The binder covers a stretch near the N-terminus of a 2'-5' RNA ligase family protein from Oxalobacteraceae. This surface runs from a short helix through a strand into a loop, with outlying patches contributed by later parts of the chain.

Target sequence: MNWISLRNRLRTDELTEVHECALVLSVDQTLVDHVTAQRHRFGTDDVIARQLDPHITLLYGGFQPPEVLRQLETLATELAPAQAEFQVSSVGTFTNRNGFVTNVHFRVESGQLHDLHMRALHRYAELGLRLQTSYVGAQYVPHLSIFDRILLPKNMGTMMSTPPGGQRFRAGACHLVGELK

Starting design, a 68-residue minibinder: SMEELLEEVRQELIKILREKGLTVVDLRIIEAEEADGYLTSIWVVTLQDDDGNHSRKQATATVELPPQ

Co-folded model of the target and the binder:
């Protein structure tokens, strides 16, 4: 390759502020209380303070400028109120490539959540926004995070308990969470 | 390869940001597109201020590709 300096061929735009965001559904007080209890039983004060209120992620929004955040907030209010029913099936974890647990969650099952996700995805695309995750559409995996943005040994996540099997829950309203700390 | 060029862009972008006096903690690509003789890439930069707080910015880099 002719090694003309990349600097001479590279142009950069001015940096713009962005925030990590997601469209989420609130959950009922029974699940809030259960998640909160698991957090207090297994978490440190520092880790607990970093967690968002319990929710189900409907669509990851990626890193977006404030103007787009406002558009996504409007989109959230325009989605029909989610009375989507779901069941909590199991405890799951996400791990990084080194085998450390970075997220502990309840896996949830609901065809209604998948339908709502598809509506949110369609509206997101109508805004002309590019997807920043592959876990959309058929690859959407609904979950209710207990701990996010952690770094734990693999065995810690398996000690948590789910709500009793067979219980059905209803999701609440959709809203935007920004700066997923 | 595209991957090699994007790594070169990443390294050059880090140098440019540091030359501006910024403390770069992380640089993550979120999109790349090759079209019309250009490679356009969009990055999320994690910066650290003097107090140790992090912030995130978007950087867009456009590279003129060599002729085929």
């Amino acid at each position: 390759m002719n090694w003309i300096s990349l600097r001479n061929r590279l142009r950069t735009d001015e940096l713009t502020e962005v925030h990590e965001c997601a469209l989420v559904l609130s959950v009922d007080q029974t699940l809030v209380d259960h998640v909160t209890a698991q957090r207090h039983r297994f978490g440190t004060d520092d880790v607990i303070a970093r967690q968002l209120d319990p929710h189900i992620t409907l669509l990851y929004g990626g890193f977006q400028p404030p103007e787009v955040l406002r558009q996504l907030e409007t989109l959230a209010t325009e989605l029909a109120p989610a009375q989507a029913e779901f069941q909590v099936s199991s405890v799951g974890t996400f791990t990084n490539r080194n085998g450390f647990v970075t997220n502990v969650h309840f896996r949830v099952e609901s065809g209604q959540l998948h339908d709502l996700h598809m509506r949110a995805l369609h509206r997101y695309a109508e805004l002309g926004l590019r997807l920043q995750t592959s876990y959309v559409g058929a690859q959407y995996v609904p979950h209710l995070s207990i701990f996010d943005r952690i770094l734990l040994p693999k065995n810690m996540g398996t000690m948590m308990s789910t709500p009793p099997g067979g219980q059905r829950f209803r999701a609440g309203a959709c809203h935007l969470v920004g700066e997923l700390k | 390869s595209m991957e090699e060029l994007l790594e070169e862009v990443r390294q050059e972008l880090i140098k440019i940001l540091r030359e501006k006096g910024l403390t770069v903690v992380d640089l993550r690509i979120i999109e790349a597109e090759e079209a019309d003789g250009y490679l356009t890439s969009i990055w999320v930069v994690t910066l650290q201020d003097d107090d140790g707080n992090h912030s995130r910015k978007q950087a867009t880099a456009t590279v003129e590709l060599p002729p085929q």

The binder's third strand pairs with the target through backbone hydrogen bonds between target Arg9 and Val18. Its first helix lies against target Arg7, Leu10 and Leu15, while its first and second strands reach target Arg130 and Phe63, respectively. All structures and all effects of substitutions described here come from computational prediction, not from measurement. Every substitution is made in the binder.

## Round 1: positions 57 and 62

Lys57 to Thr and Thr62 to Val together make the modelled interaction much weaker than in the starting design. Both lie in the third strand, where Lys57 rests against target Leu15 and Thr16, and Thr62 forms a backbone hydrogen bond with target Arg11. The variant cannot be placed reliably on the target, so neither its contacts nor the substitution responsible can be identified.

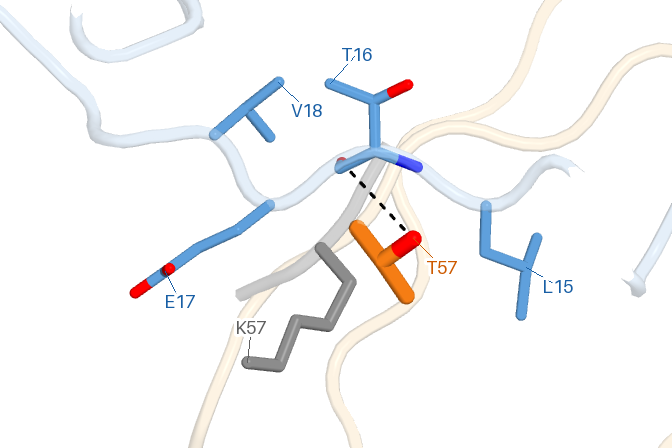
Binder Lys57 to Thr beside target Leu15 to Val18, with the old side chain gray, the new one orange and target residues blue. Throughout, dashed lines are the polar contacts of just the one model drawn; the text goes by what most predictions agree on, which may be fewer bonds.

## Round 2: positions 17 and 64

With Leu17 to Val and Glu64 to Met, the modelled interaction is essentially unchanged. The shorter valine in the helix only grazes target Leu15, which the leucine packed against. Met64 keeps the strand's hydrogen bonds to target Arg9, as expected for bonds that use the binder's backbone. The starting design is retained.

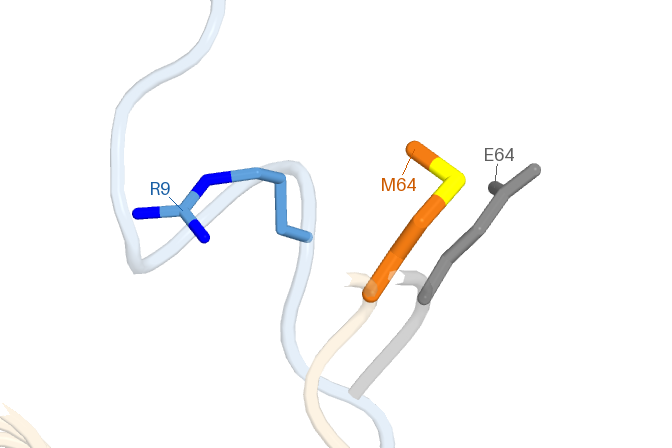
Binder Glu64 to Met beside target Arg9.

## Round 3: position 19

Glu19 to Trp weakens the modelled interaction. The helix loses a salt bridge to target Arg7, and the tryptophan finds no lasting contact. Binder Ile16 also leaves Arg7, while the positively charged binder Lys15 comes close to it. Although binder Val63 gains target Leu10, the poorer charge pairing around Arg7 probably outweighs this.

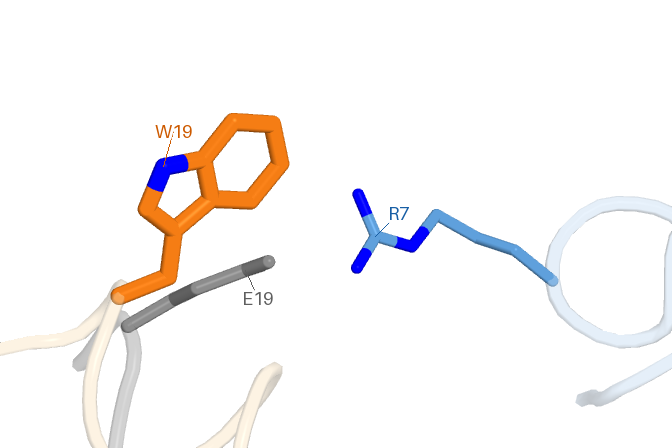
Binder Glu19 to Trp beside target Arg7.

## Round 4: positions 9 and 65

Val9 to Ile with Leu65 to Ile leaves the modelled interaction about where it was. In the helix, Ile9 packs against target Leu6, which the valine hardly reached. In the loop after the third strand, Ile65 gives up a marginal contact with target Arg9. These small shifts may cancel or may matter little, and neither substitution is kept.

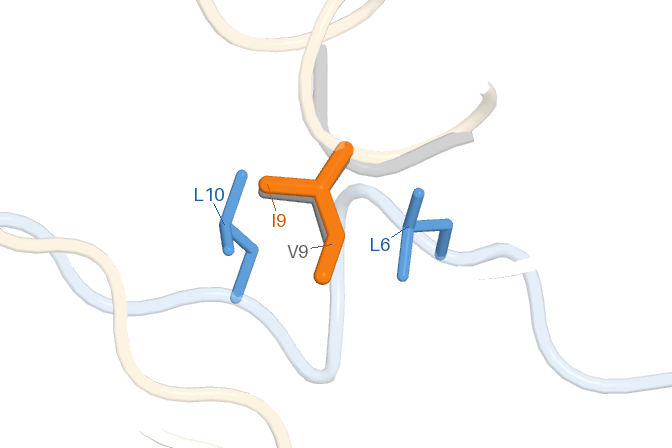
Binder Val9 to Ile beside target Leu6 and Leu10.

## Round 5: positions 57 and 64

Lys57 to Phe and Glu64 to Trp make the modelled interaction stronger, and both are carried forward. Phe57 keeps target Leu15 and Thr16 and extends to Glu17. Trp64 preserves the hydrogen bonds to target Arg9 and now also packs against it. Binder Pro66 joins it there, and binder Val9 settles against target Leu6.

Aromatic rings offer broad surfaces that can cover a leucine or lie along an arginine, which may explain the gain. The credit cannot be divided between the two substitutions.

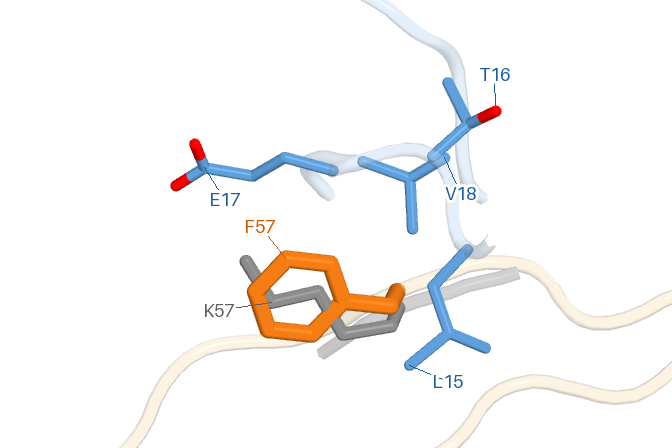
Binder Lys57 to Phe beside target Leu15 to Val18.

## Round 6: positions 56 and 57

Combining Arg56 to Ala with Phe57 to Leu gives a weaker modelled interaction than the best design so far. Ala56 keeps the backbone hydrogen bond to target Val18 and the contact with target Phe63, and adds packing against Val18. Leu57, however, loses target Leu15, and binder Val63 loses target Arg9. Removal of the ring is a plausible cause, though this pair does not isolate it.

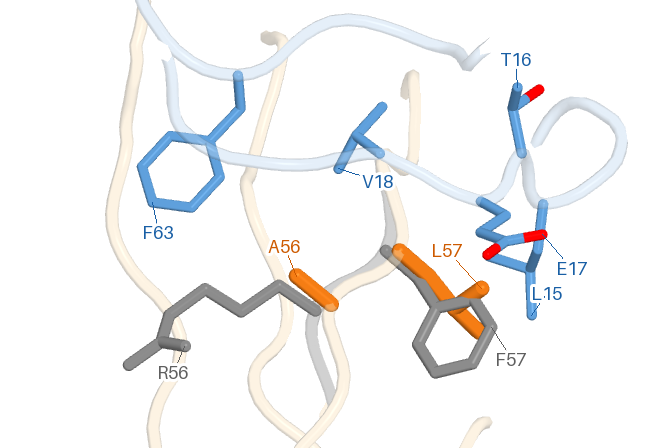
Binder Arg56 to Ala and Phe57 to Leu beside target Leu15 to Val18 and Phe63.

## Round 7: positions 44 and 61

The modelled interaction becomes far weaker after Val44 to Ala and Ala61 to Ile. Beforehand, Val44 in the second strand meets target Phe63, and Ala61 in the third lightly brushes target Leu10, Arg11 and Thr12. No dependable arrangement is predicted for the variant. Lost packing at one position and added bulk at the other are both possible causes.

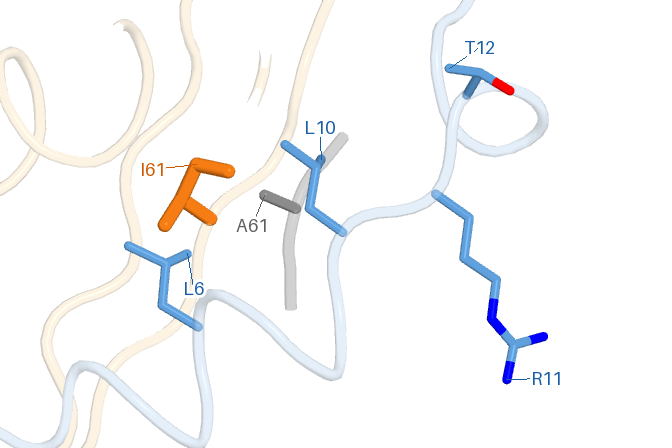
Binder Ala61 to Ile beside target Leu6, Leu10, Arg11 and Thr12.

## Round 8: positions 31 and 57

Glu31 to Arg together with Phe57 to Ile yields a weaker modelled interaction. In the first strand, the salt bridge to target Arg130 gives way to two neighboring positive charges. Ile57 holds target Leu15 and Thr16 but no longer reaches Glu17. Repulsion, reduced coverage or both could be responsible. Binder Arg56 gains a salt bridge to target Glu179 and binder Gln58 gains target Val18, but these do not compensate.

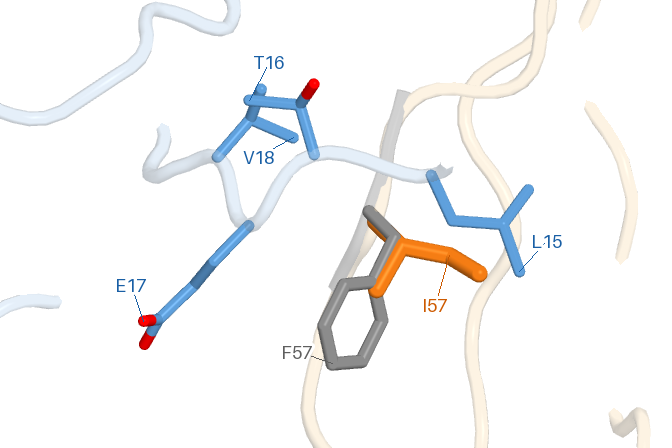
Binder Phe57 to Ile beside target Leu15 to Val18.

## Round 9: position 12

Glu12 to Phe sharply weakens the modelled interaction. The glutamate lies against target Leu6, Arg7 and Leu10 and forms a salt bridge with Arg7. The ring keeps that packing and adds target Trp3, but cannot pair with the charge. Binder Glu19 also loses its salt bridge to Arg7, Ile16 leaves the same residue, and Val9 leaves target Leu6. Glu12 thus appears to help seat the whole helix.

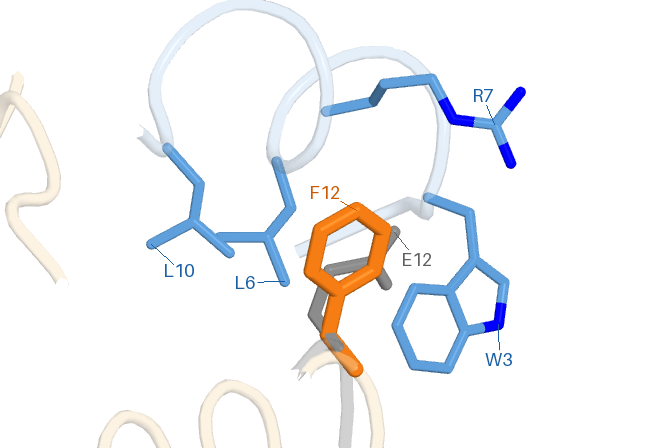
Binder Glu12 to Phe beside target Trp3, Leu6, Arg7 and Leu10.

## Round 10: positions 8 and 58

A weaker modelled interaction follows Glu8 to Ala and Gln58 to Leu. Helix position 8 only skims target Leu6 with either side chain. Leu58 keeps the backbone hydrogen bond to target Thr16 and adds packing against target Val18, while binder Val63 gains target Leu10. These contacts do not account for the decline.

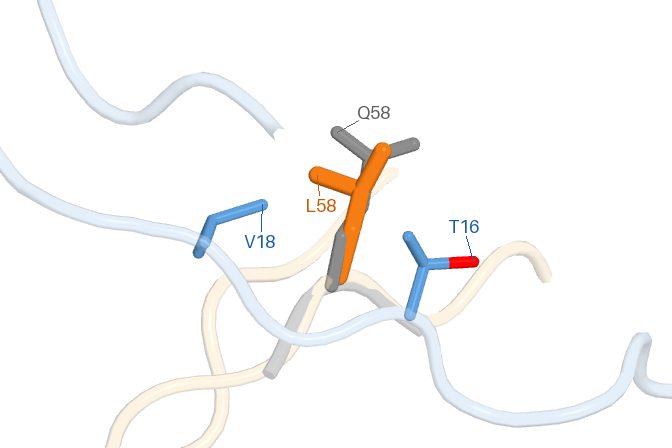
Binder Gln58 to Leu beside target Thr16 and Val18.

## Round 11: positions 44 and 56

Val44 to Leu and Arg56 to Ser make no appreciable difference to the modelled interaction and are not kept. Both new side chains still meet target Phe63, and Ser56 retains the backbone hydrogen bond to target Val18, although binder Ile30 loses target Gln132. The patch seems to accept a larger nonpolar residue at 44 alongside a small polar one at 56.

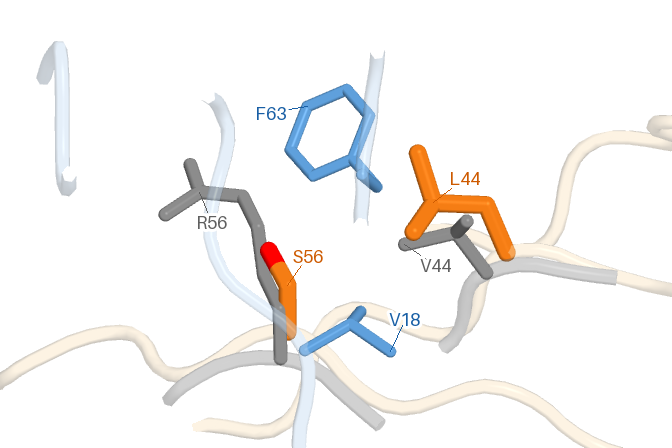
Binder Arg56 to Ser and Val44 to Leu beside target Val18 and Phe63.

## Round 12: positions 12 and 17

With Glu12 to Gln and Leu17 to Ser in the helix, the modelled interaction is much weaker. Gln12 keeps target Leu10 but loses Leu6 and Arg7, including the salt bridge. Ser17 gives up what had become only a faint contact with target Leu15. Binder Val9, Ile16 and Pro66 also lose their packing. The resemblance to round 9 points to the missing charge at 12, though the serine may contribute.

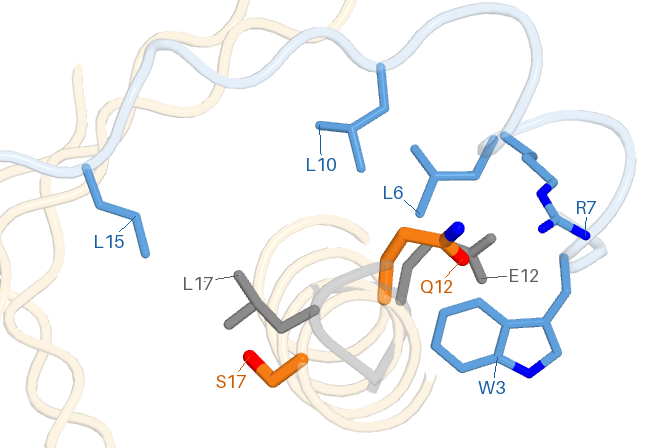
Binder Glu12 to Gln and Leu17 to Ser beside target Trp3, Leu6, Arg7, Leu10 and Leu15.

## Round 13: position 57

Phe57 to Leu, made alone, leaves the modelled interaction far weaker. Leucine still contacts target Leu15, Thr16 and Glu17, and the only loss is between binder Val63 and target Arg9, so the contacts explain little of the drop. A flat ring may fit this surface more closely than a branched chain. Why the decline was smaller alongside Ala56 in round 6 is unclear.

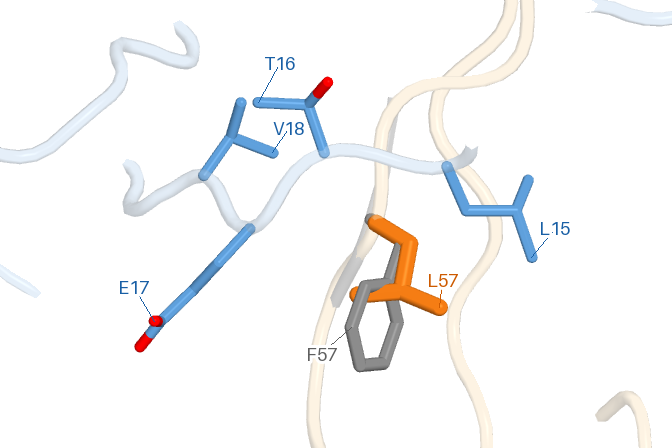
Binder Phe57 to Leu beside target Leu15 to Val18.

## Round 14: position 61

On its own, Ala61 to Ile weakens the modelled interaction. Isoleucine packs against target Leu6 and Leu10, and binder Arg28 gains target Phe63, but binder Val9 loses Leu6. The larger side chain may crowd the junction between the binder's helix and strand. The steeper fall in round 7 suggests that Val44 to Ala added a cost there.

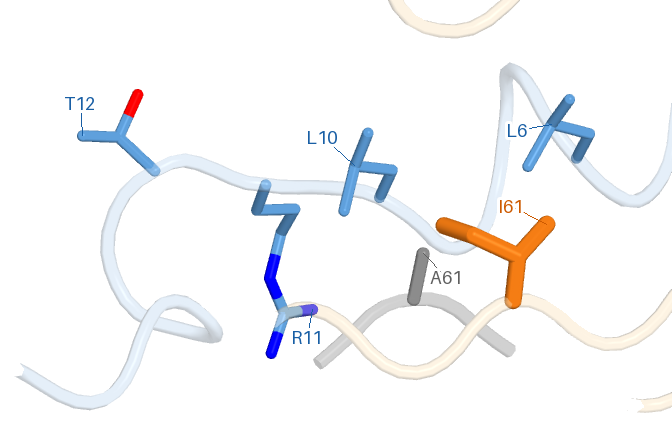
Binder Ala61 to Ile beside target Leu6, Leu10, Arg11 and Thr12.

## Round 15: position 44

The modelled interaction gets weaker with Val44 to Glu. The glutamate makes only a glancing contact with target Phe63, and binder Ile30 loses target Gln132. A carboxylate is probably a poor neighbor for this aromatic ring, whereas valine and leucine offer it a nonpolar surface.

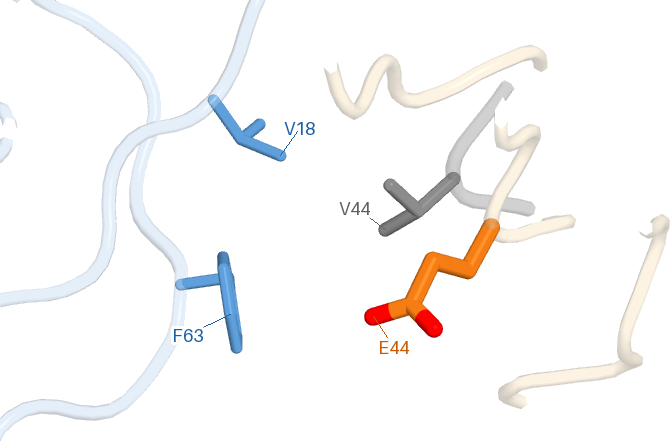
Binder Val44 to Glu beside target Val18 and Phe63.

## Round 16: position 56

Arg56 to Asn strengthens the modelled interaction, and this variant becomes the best design so far. The backbone hydrogen bond to target Val18 and the packing against target Phe63 both persist, so the contacts do not reveal the source of the gain. A compact, neutral side chain may sit more easily here, although serine brought no gain when paired with Leu44.

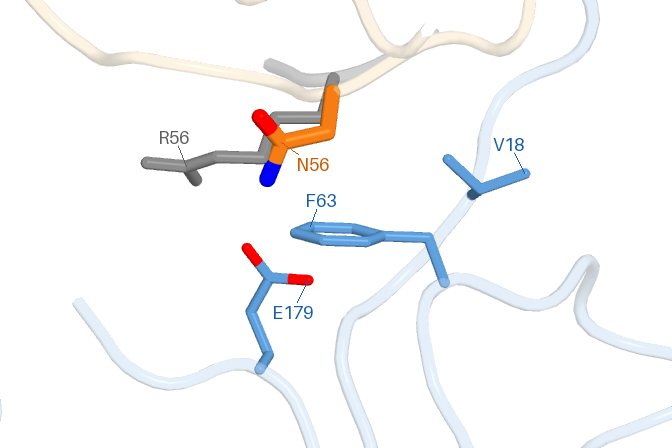
Binder Arg56 to Asn beside target Val18, Phe63 and Glu179.

## Round 17: positions 31 and 59

Glu31 to Gly and Ala59 to Ile produce a stronger modelled interaction, and both are kept. Gly31 gives up the salt bridge to target Arg130. In the third strand, Ile59 packs against target Thr12 and Leu15, where alanine scarcely reached Leu15. Neighboring binder Thr60 trades packing against target Asp13 for additional hydrogen bonding to it. Isoleucine suits a strand and probably fills spare room, but its effect is not separated from that of the glycine.

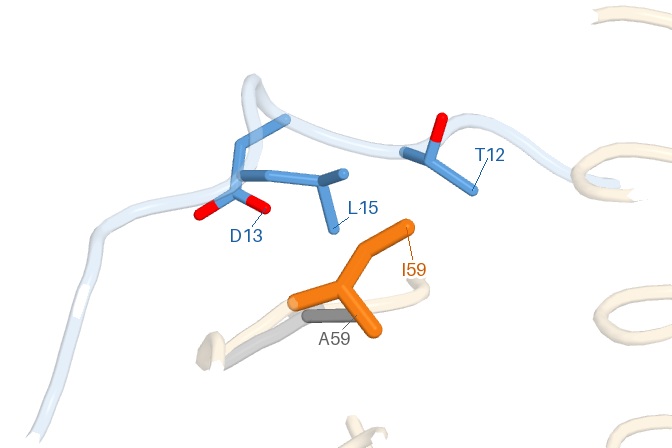
Binder Ala59 to Ile beside target Thr12, Asp13 and Leu15.

## Round 18: positions 44 and 57

After Val44 to Glu and Phe57 to Arg, the modelled interaction is much weaker. Glu44 still meets target Phe63, and Arg57 still lies along target Leu15, Thr16 and Glu17, while binder Arg28 loses Phe63. Both substitutions put charges against partly or wholly nonpolar surfaces. The glutamate was already unfavorable alone, and losing the ring probably adds to the cost.

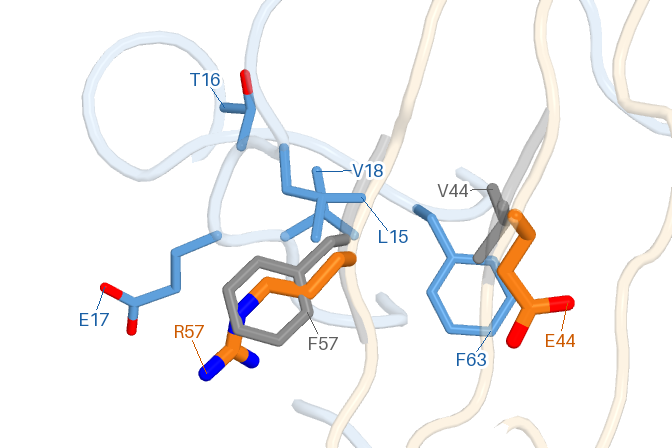
Binder Phe57 to Arg and Val44 to Glu beside target Leu15 to Val18 and Phe63.

## The final design and the target's preferences

The best design overall comes from round 17. It carries Glu31 to Gly, Arg56 to Asn, Lys57 to Phe, Ala59 to Ile and Glu64 to Trp. Its modelled interaction is much stronger than that of the starting design, and its interface is predicted with confidence.

Final design: SMEELLEEVRQELIKILREKGLTVVDLRIIGAEEADGYLTSIWVVTLQDDDGNHSNFQITATVWLPPQ

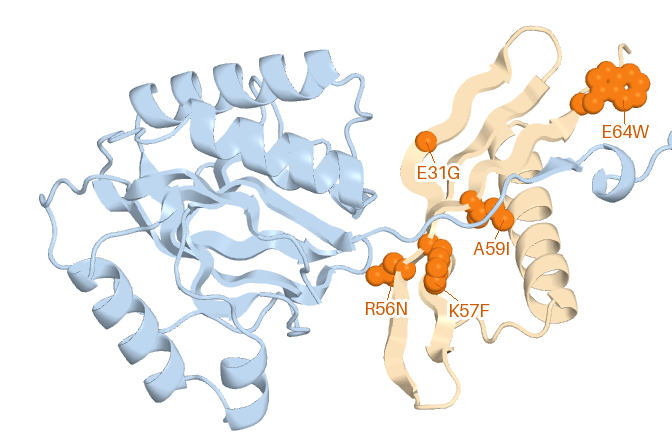
The final complex, with the target pale blue, the binder pale orange and side chains that differ from the start as orange spheres.

The predictions favor a binder strand that pairs with the target through the backbone at positions 56, 58, 60, 62 and 64. Along it, the clearest preference is for Phe57 over target Leu15 to Glu17. Asparagine is favored at 56 and alanine over isoleucine at 61. Ile59 against target Thr12 and Leu15, and Trp64 against target Ile4 and Arg9, also belong to the favored design, though each arrived with another substitution.

Away from this strand, the predictions favor glutamates at binder positions 12 and 19 to pair with target Arg7, and a medium-sized nonpolar residue at 44 against target Phe63. The salt bridge to target Arg130 appears dispensable. The changes to avoid are removing the negative charges near Arg7, replacing the ring at 57 with a branched or charged side chain, placing an acid at 44 and adding bulk at 61, even when such changes create new contacts.